# Side-chain replacements in a minibinder against a Limnohabitans activator domain

The site on this bacterial transcriptional activator domain-containing protein, from an unclassified Limnohabitans, posed a problem of mixed chemistry. Its helices presented apolar side chains, which are favorable to bury, close to arginines and acidic residues, which are costly to take out of water without a polar partner. A 66-residue minibinder faced both kinds of surface with its helices 2 and 3. All structures and binding changes described here were computed, and none was confirmed by measurement.

Target sequence: MTSLYQAMLSQAVSGQMLSMRDVSQFSAGEIRQTLADLVAANRIDLANALAAAGQSLYPESEDILAISALLAEIQQDWTTAEDMLRKLVETQGDAATPFTWRHLIRVLRCQCEPGKAMLAAQQALTQHPQDDLLREELLSLQDLVSDQLPVEASRQMH

Starting binder sequence: MSLEEEIEKVIEELSGEEAIREARRLLEEFAREEPEDKEAFRKGKRLYRKYMVEEFEKEYEEDFGD

Predicted complex (target, then binder):
Amino acid sequence: MTSLYQAMLSQAVSGQMLSMRDVSQFSAGEIRQTLADLVAANRIDLANALAAAGQSLYPESEDILAISALLAEIQQDWTTAEDMLRKLVETQGDAATPFTWRHLIRVLRCQCEPGKAMLAAQQALTQHPQDDLLREELLSLQDLVSDQLPVEASRQMH
Amino acid sequence: MSLEEEIEKVIEELSGEEAIREARRLLEEFAREEPEDKEAFRKGKRLYRKYMVEEFEKEYEEDFGD
Repeated sequence: MTSLYQAMLSQAVSGQMLSMRDVSQFSAGEIRQTLADLVAANRIDLANALAAAGQSLYPESEDILAISALLAEIQQDWTTAEDMLRKLVETQGDAATPFTWRHLIRVLRCQCEPGKAMLAAQQALTQHPQDDLLREELLSLQDLVSDQLPVEASRQMH
Repeated sequence: MSLEEEIEKVIEELSGEEAIREARRLLEEFAREEPEDKEAFRKGKRLYRKYMVEEFEKEYEEDFGD
């Protein structure tokens, strides 16, 4: 398999973008692996271009959603990362893994949205009630949100 | 210590989400402080990104089963 990776590097030298037809010859899994290799090589420019093509070709693929979220996260594009991870959770449904949930929670924390992160942790625990890491996340988030709330409001909830 | 050295230490001593969180904290701290050794900062940033991808692929291999 002459890799999509080599094609992407050749494109960078020539300055011409691969066409959608060229990329469509590769599976979602092959695109995900190529994106991982491009990120590891610090070719974020090429990774962004390939991710856009992958999202167009395979909009519901877990492979594409997961790697696209990671690519957005490393660029501190928290809104895009959140969007991709929420689609991934929806696509996985009842099979959504604790890893996917923790990834979403991490991104929500980075957005300074501890309330949303806490809700996500609560949802994750309904699916994974025995997951220690998710439970630790919820407890940490409860403390964080409580530090932002007035004491009178907390007392009312006893 | 340089960002690269700090991130190498974090990756060696911690794992998973904890390592990612601490490495990101260091990256943001060094970026804010305008590092003296810009090449070491760049190498640390690349190491962080490489680690992020490696942890991602580890979890993905478990999901698909080899």

Each mutant was built on and compared with the parent sequence, meaning the best design up to that point. All replacements were in the binder.

## Helix 2 and the charged patch

The first replacement was E17->N. Binder E17 had packed against target R102 and R106 and formed a salt bridge with R106. With N17 in place, the binder was predicted to bind better, and this mutant became the parent sequence. The asparagine hydrogen-bonded to target R106, E137 and the backbone of R102. An amide can both donate and accept hydrogen bonds, which probably suited a patch of mixed charge better than a carboxylate did.

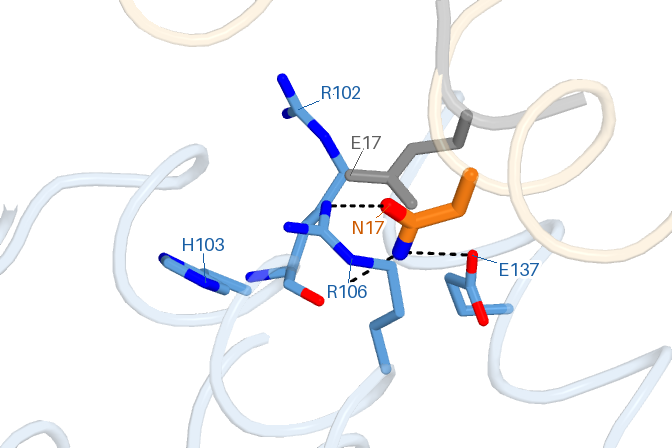
E17->N beside target R102, R106 and E137, with the old side chain gray, the new one orange and target residues blue. The close-ups each come from a single predicted structure, whose polar contacts are dashed; some don't hold up in repeat predictions, and the text doesn't count them.

R21->A removed an arginine that formed a salt bridge with target E137 and lay against the like-charged R109. The binder's predicted hold loosened, and R21 was retained. Alanine made no steady contact with the target, suggesting that the salt bridge and packing had outweighed any repulsion from R109.

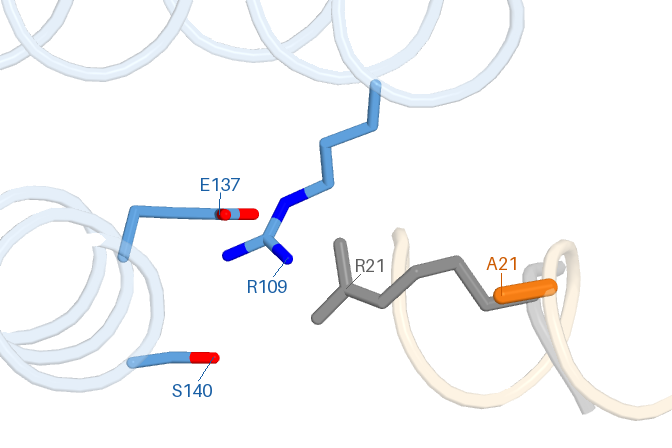
R21->A with target R109, E137 and S140.

## Helix 3 and the apolar surface

R21->Q + F56->I altered that same arginine along with a phenylalanine that rested on target R32, A66, I67, L70 and F99. Swapping in the pair left a far weaker predicted binder, and neither replacement was kept. The mutant could not be placed reliably on the target. Losing a salt bridge and an aromatic ring may both have mattered, but their effects could not be separated.

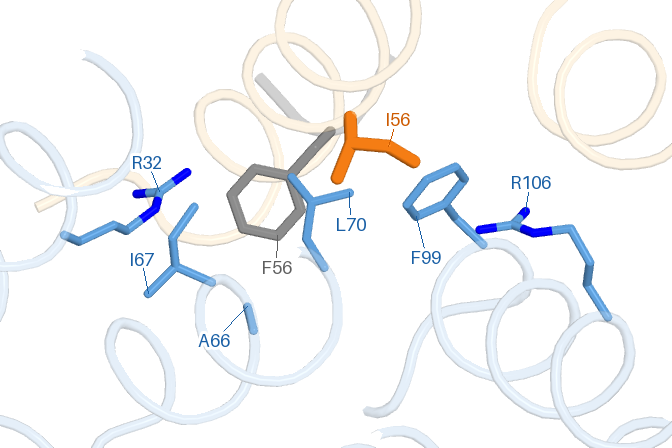
F56->I, one replacement of the pair, with target R32, A66, I67, L70 and F99.

E59->W replaced a glutamate that packed on target F99 and formed a salt bridge with R102. Predicted binding persisted essentially unchanged, so the parent sequence stood. Tryptophan still touched F99 and hydrogen-bonded to target T97, which perhaps offset the lost charge pair.

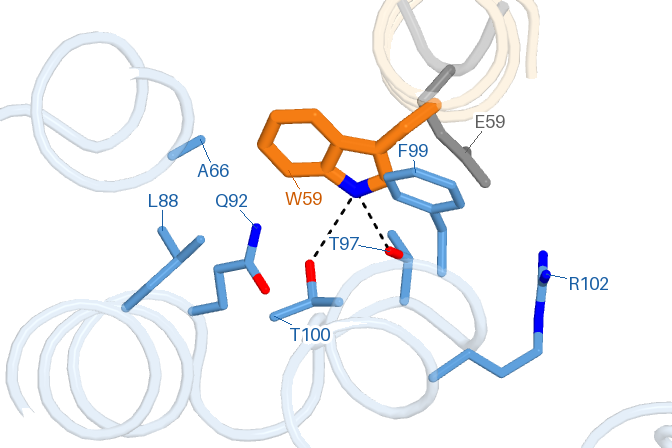
E59->W with target T97, F99 and R102.

In R49->I, the outgoing arginine had hydrogen-bonded to target N42 and lain against I44 and I74. Carrying I49, the binder was expected to attach more firmly, and this mutant became the parent sequence. Isoleucine packed on target V39 and I74, while binder Y60 picked up contacts with target A66 and F99. A compact hydrocarbon probably matched this apolar spot better than a long, charged side chain, even though the bond to N42 and the salt bridge from binder E59 were lost.

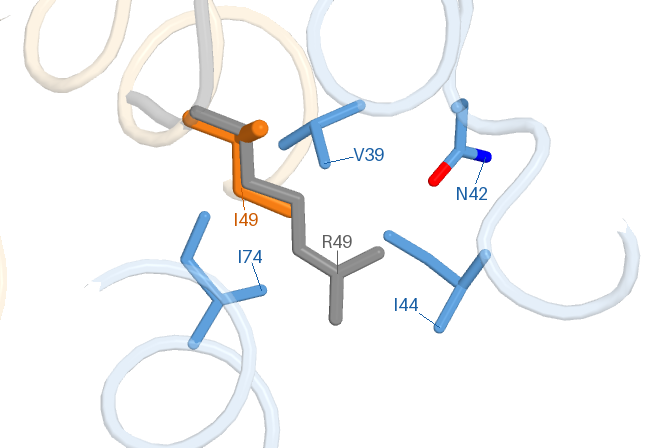
R49->I with target V39, N42, I44 and I74.

## Helix 2 opposite target E73 and W78

R24->V replaced an arginine that formed a salt bridge with target E73, packed on W78 and C110, and sat near the like-charged R106. With valine in place, the binder was predicted to bind worse, and the mutant was dropped. Of those contacts, valine kept only W78, and the binder shifted on the target. The missing salt bridge was a likely cause.

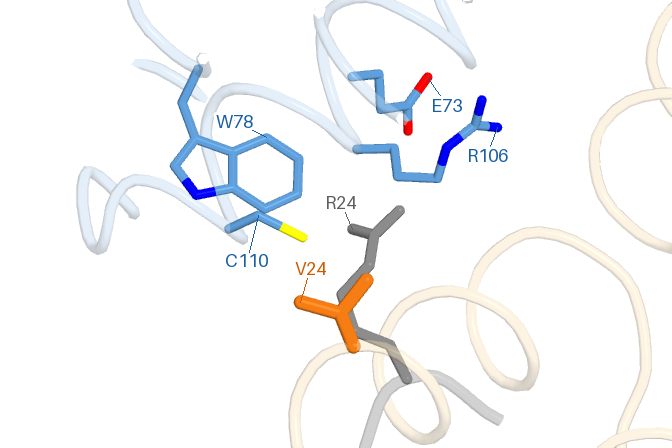
R24->V with target E73, W78, R106 and C110.

R24->W put a large aromatic ring in place of the same arginine, the partner of target E73. The modelled hold loosened, and R24 stayed. Tryptophan lay against target Q76 instead of W78 and C110. New contacts from binder K45 and R46 apparently did not make up for the lost charge pair and packing.

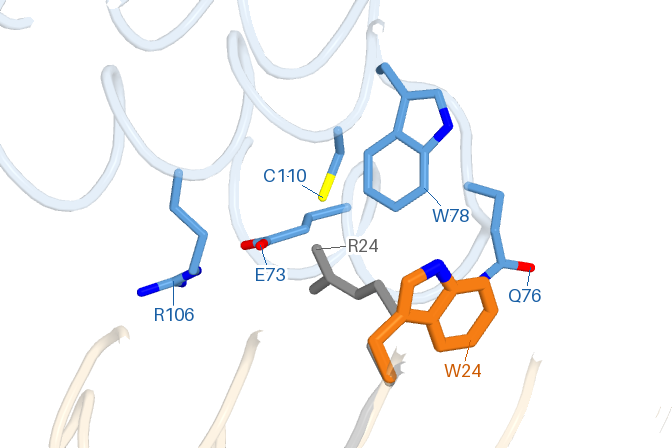
R24->W with target E73, Q76, W78 and C110.

## Packing contacts on both helices

F56->W enlarged the ring seated among target R32, A66, I67, L70 and F99. Swapping in tryptophan produced a much weaker predicted binder, which was discarded. The new ring touched the same target residues, although binder M52 lost its contact with target L70. The contacts did little to explain so large a drop; the indole may have been too bulky for the space.

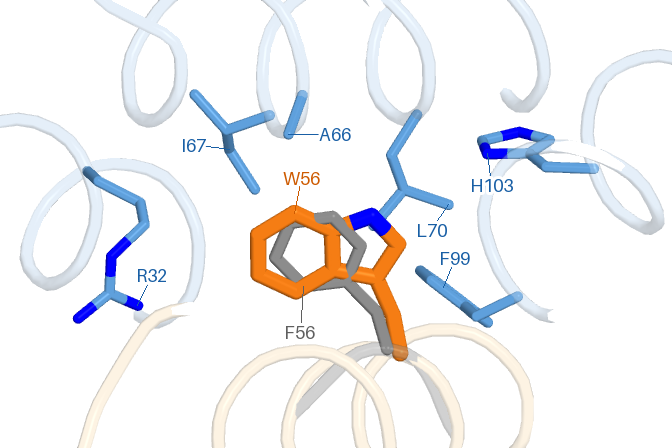
F56->W with target R32, A66, I67, L70 and F99.

I20->N made a polar residue of an isoleucine that packed on target R106. Computed binding weakened sharply, and I20 was kept. Asparagine still touched R106 but gained no hydrogen bond to the target, and binder V53 lost contact with target A40. These modest changes left the size of the effect unclear, though partly burying an amide without a partner could have contributed.

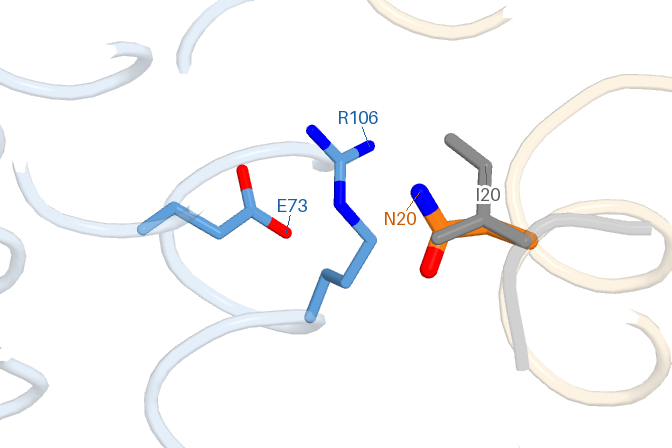
I20->N with target E73 and R106.

R24->M offered a long, flexible, neutral substitute for the arginine that met target E73, W78 and C110. Carrying methionine, the binder was expected to attach less firmly, and the parent sequence was unchanged. Only the contact with W78 remained. Valine, tryptophan and methionine differed widely in shape, yet all gave up the salt bridge and the C110 contact, which suggested that arginine's charge and reach both counted.

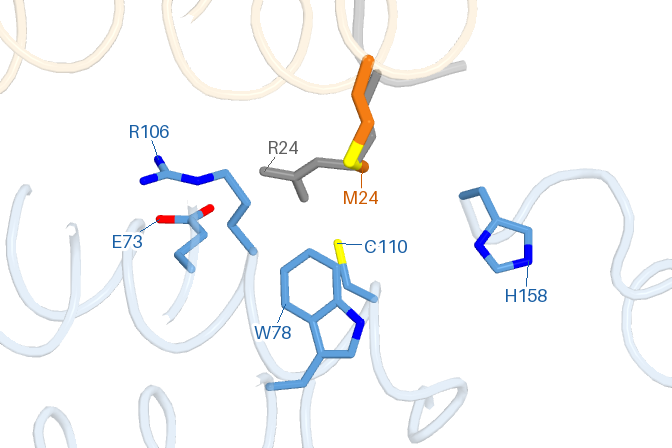
R24->M with target E73, W78, R106 and C110.

## Around target R106

N17->W replaced the asparagine that hydrogen-bonded to target R106, E137 and the R102 backbone. With tryptophan in place, predicted binding was far worse, and the mutant was set aside. The ring packed on R106 and E137 but made none of those hydrogen bonds. It probably covered charged groups without satisfying them.

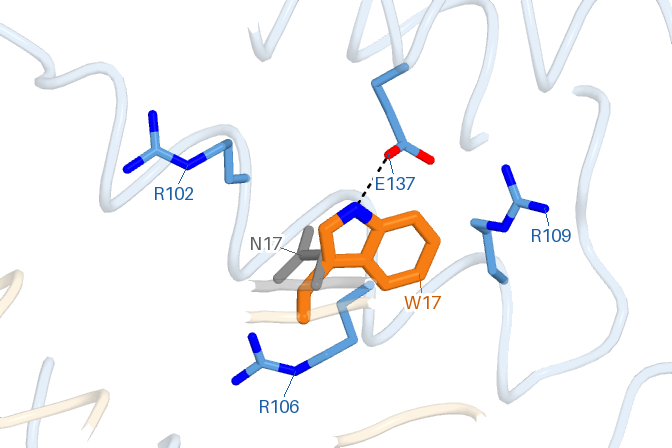
N17->W with target R102, R106, R109 and E137.

N17->E exchanged the same hydrogen-bonding amide for the original glutamate, now alongside binder I49. The predicted hold loosened, and N17 remained. Glutamate recovered its salt bridge with target R106 but lost the bonds to E137 and the R102 backbone. This agreed with the first comparison and suggested that the hydrogen-bond network was worth more than the charge pair.

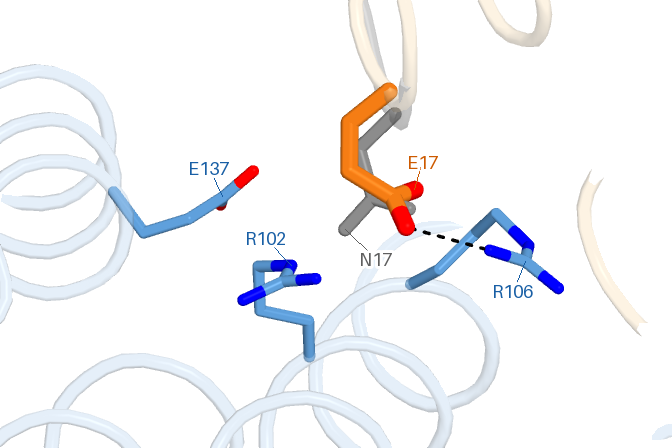
N17->E with target R102, R106 and E137.

I20->W added bulk where isoleucine rested on target R106. The swap left a far weaker binder in the prediction and was not carried forward. Tryptophan touched R106 and also reached target C110, but binder I49 lost target V39 and binder M52 lost target I74. The ring may have disturbed the seating of helix 3. Together with the asparagine mutant, this pointed to a need for an apolar side chain of moderate size.

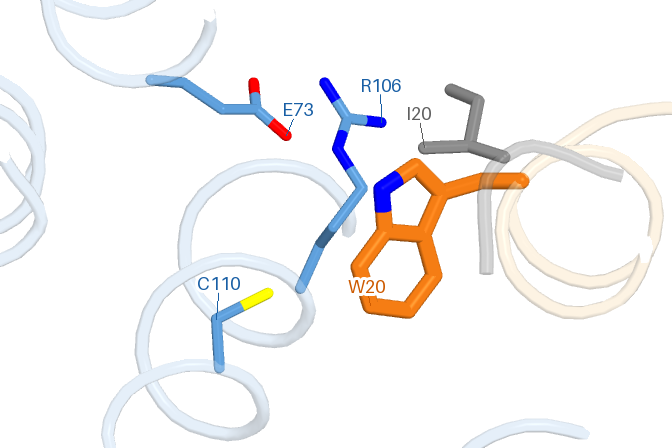
I20->W with target E73, R106 and C110.

## Along helix 3

K50->P replaced a lysine that had no lasting contact with the target. Predicted binding weakened greatly, and K50 was retained. No dependable bound arrangement emerged. Proline lacks the backbone amide hydrogen needed within a helix, so it probably distorted helix 3, which carried much of the interface.

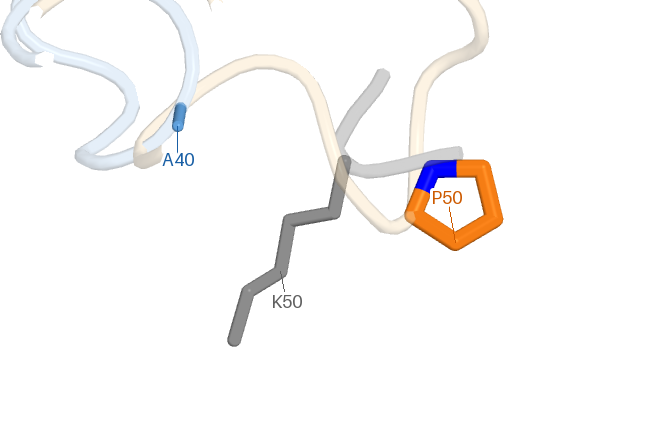
K50->P laid onto the parent's pose, near target A40.

Y60->I removed an aromatic ring that lay on target R32, A66 and F99. Carrying isoleucine, the binder was expected to attach about as firmly, so the parent sequence stood. I60 touched only R32, but binder E59 regained its salt bridge with target R102, and binder D63 packed on target T97. Either those gains compensated or the tyrosine had contributed little.

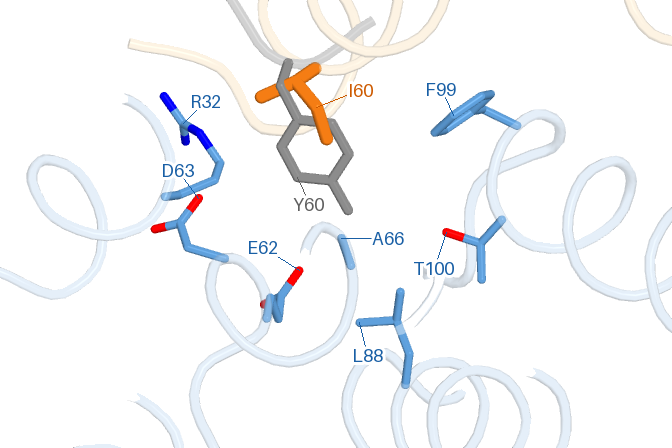
Y60->I with target R32, A66 and F99.

E57->N + Y60->W changed the same tyrosine and a glutamate that hydrogen-bonded to target Q33, packed on A36 and sat near the like-charged D37. With both in place, the binder was predicted to bind better, and the pair was adopted. N57 only grazed target R32, Q33 and A36, whereas W60 packed on target R32, E62, D63 and A66. Binder E59 again paired with target R102, and the binder's own D63 hydrogen-bonded to target T97. Relief of repulsion and broader ring packing were both plausible causes, but neither replacement was tested alone.

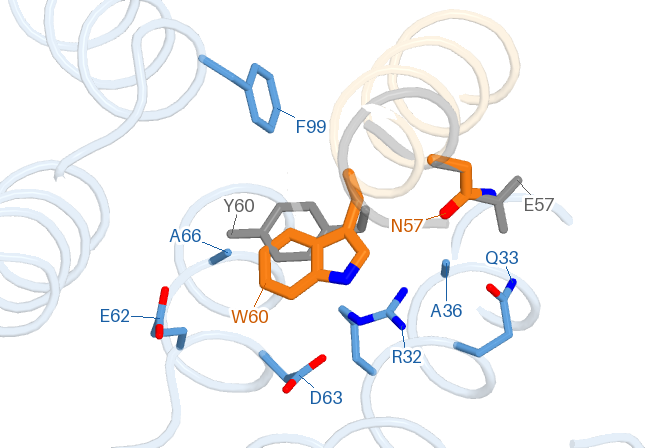
E57->N + Y60->W with target R32, Q33, A36, E62, D63 and A66.

## What the target wants from a binder

The best design overall carried E17->N + R49->I + E57->N + Y60->W. It was predicted to bind far better than the starting design, and its interface was modelled with confidence.

Final binder sequence: MSLEEEIEKVIEELSGNEAIREARRLLEEFAREEPEDKEAFRKGKRLYIKYMVEEFNKEWEEDFGD

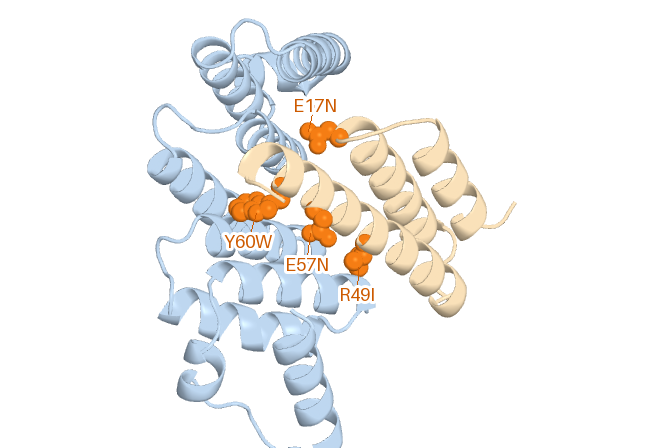
The whole final complex, with the target pale blue, the binder pale orange and the side chains that differ from the start as orange spheres.

On binder helix 2, the predictions favored specific polar partners: asparagine at 17 to link target R102, R106 and E137, and arginines at 21 and 24 to pair with target E137 and E73, even with target arginines nearby. Between them, position 20 did best as a medium-sized apolar isoleucine against target R106.

On helix 3, they favored well-fitted apolar packing: isoleucine at 49 against target V39 and I74, and phenylalanine at 56 among target A66, I67, L70 and F99. Binder M52 and V53 filled out this surface but were never varied. Positions 59 and 60 were more tolerant, and asparagine at 57 with tryptophan at 60 was supported only as a pair.

The predictions argued against tryptophan at 17, 20, 24 or 56, a polar amide at 20, loss of either interface arginine on helix 2, and proline within helix 3, even at a position that made no steady contact with the target.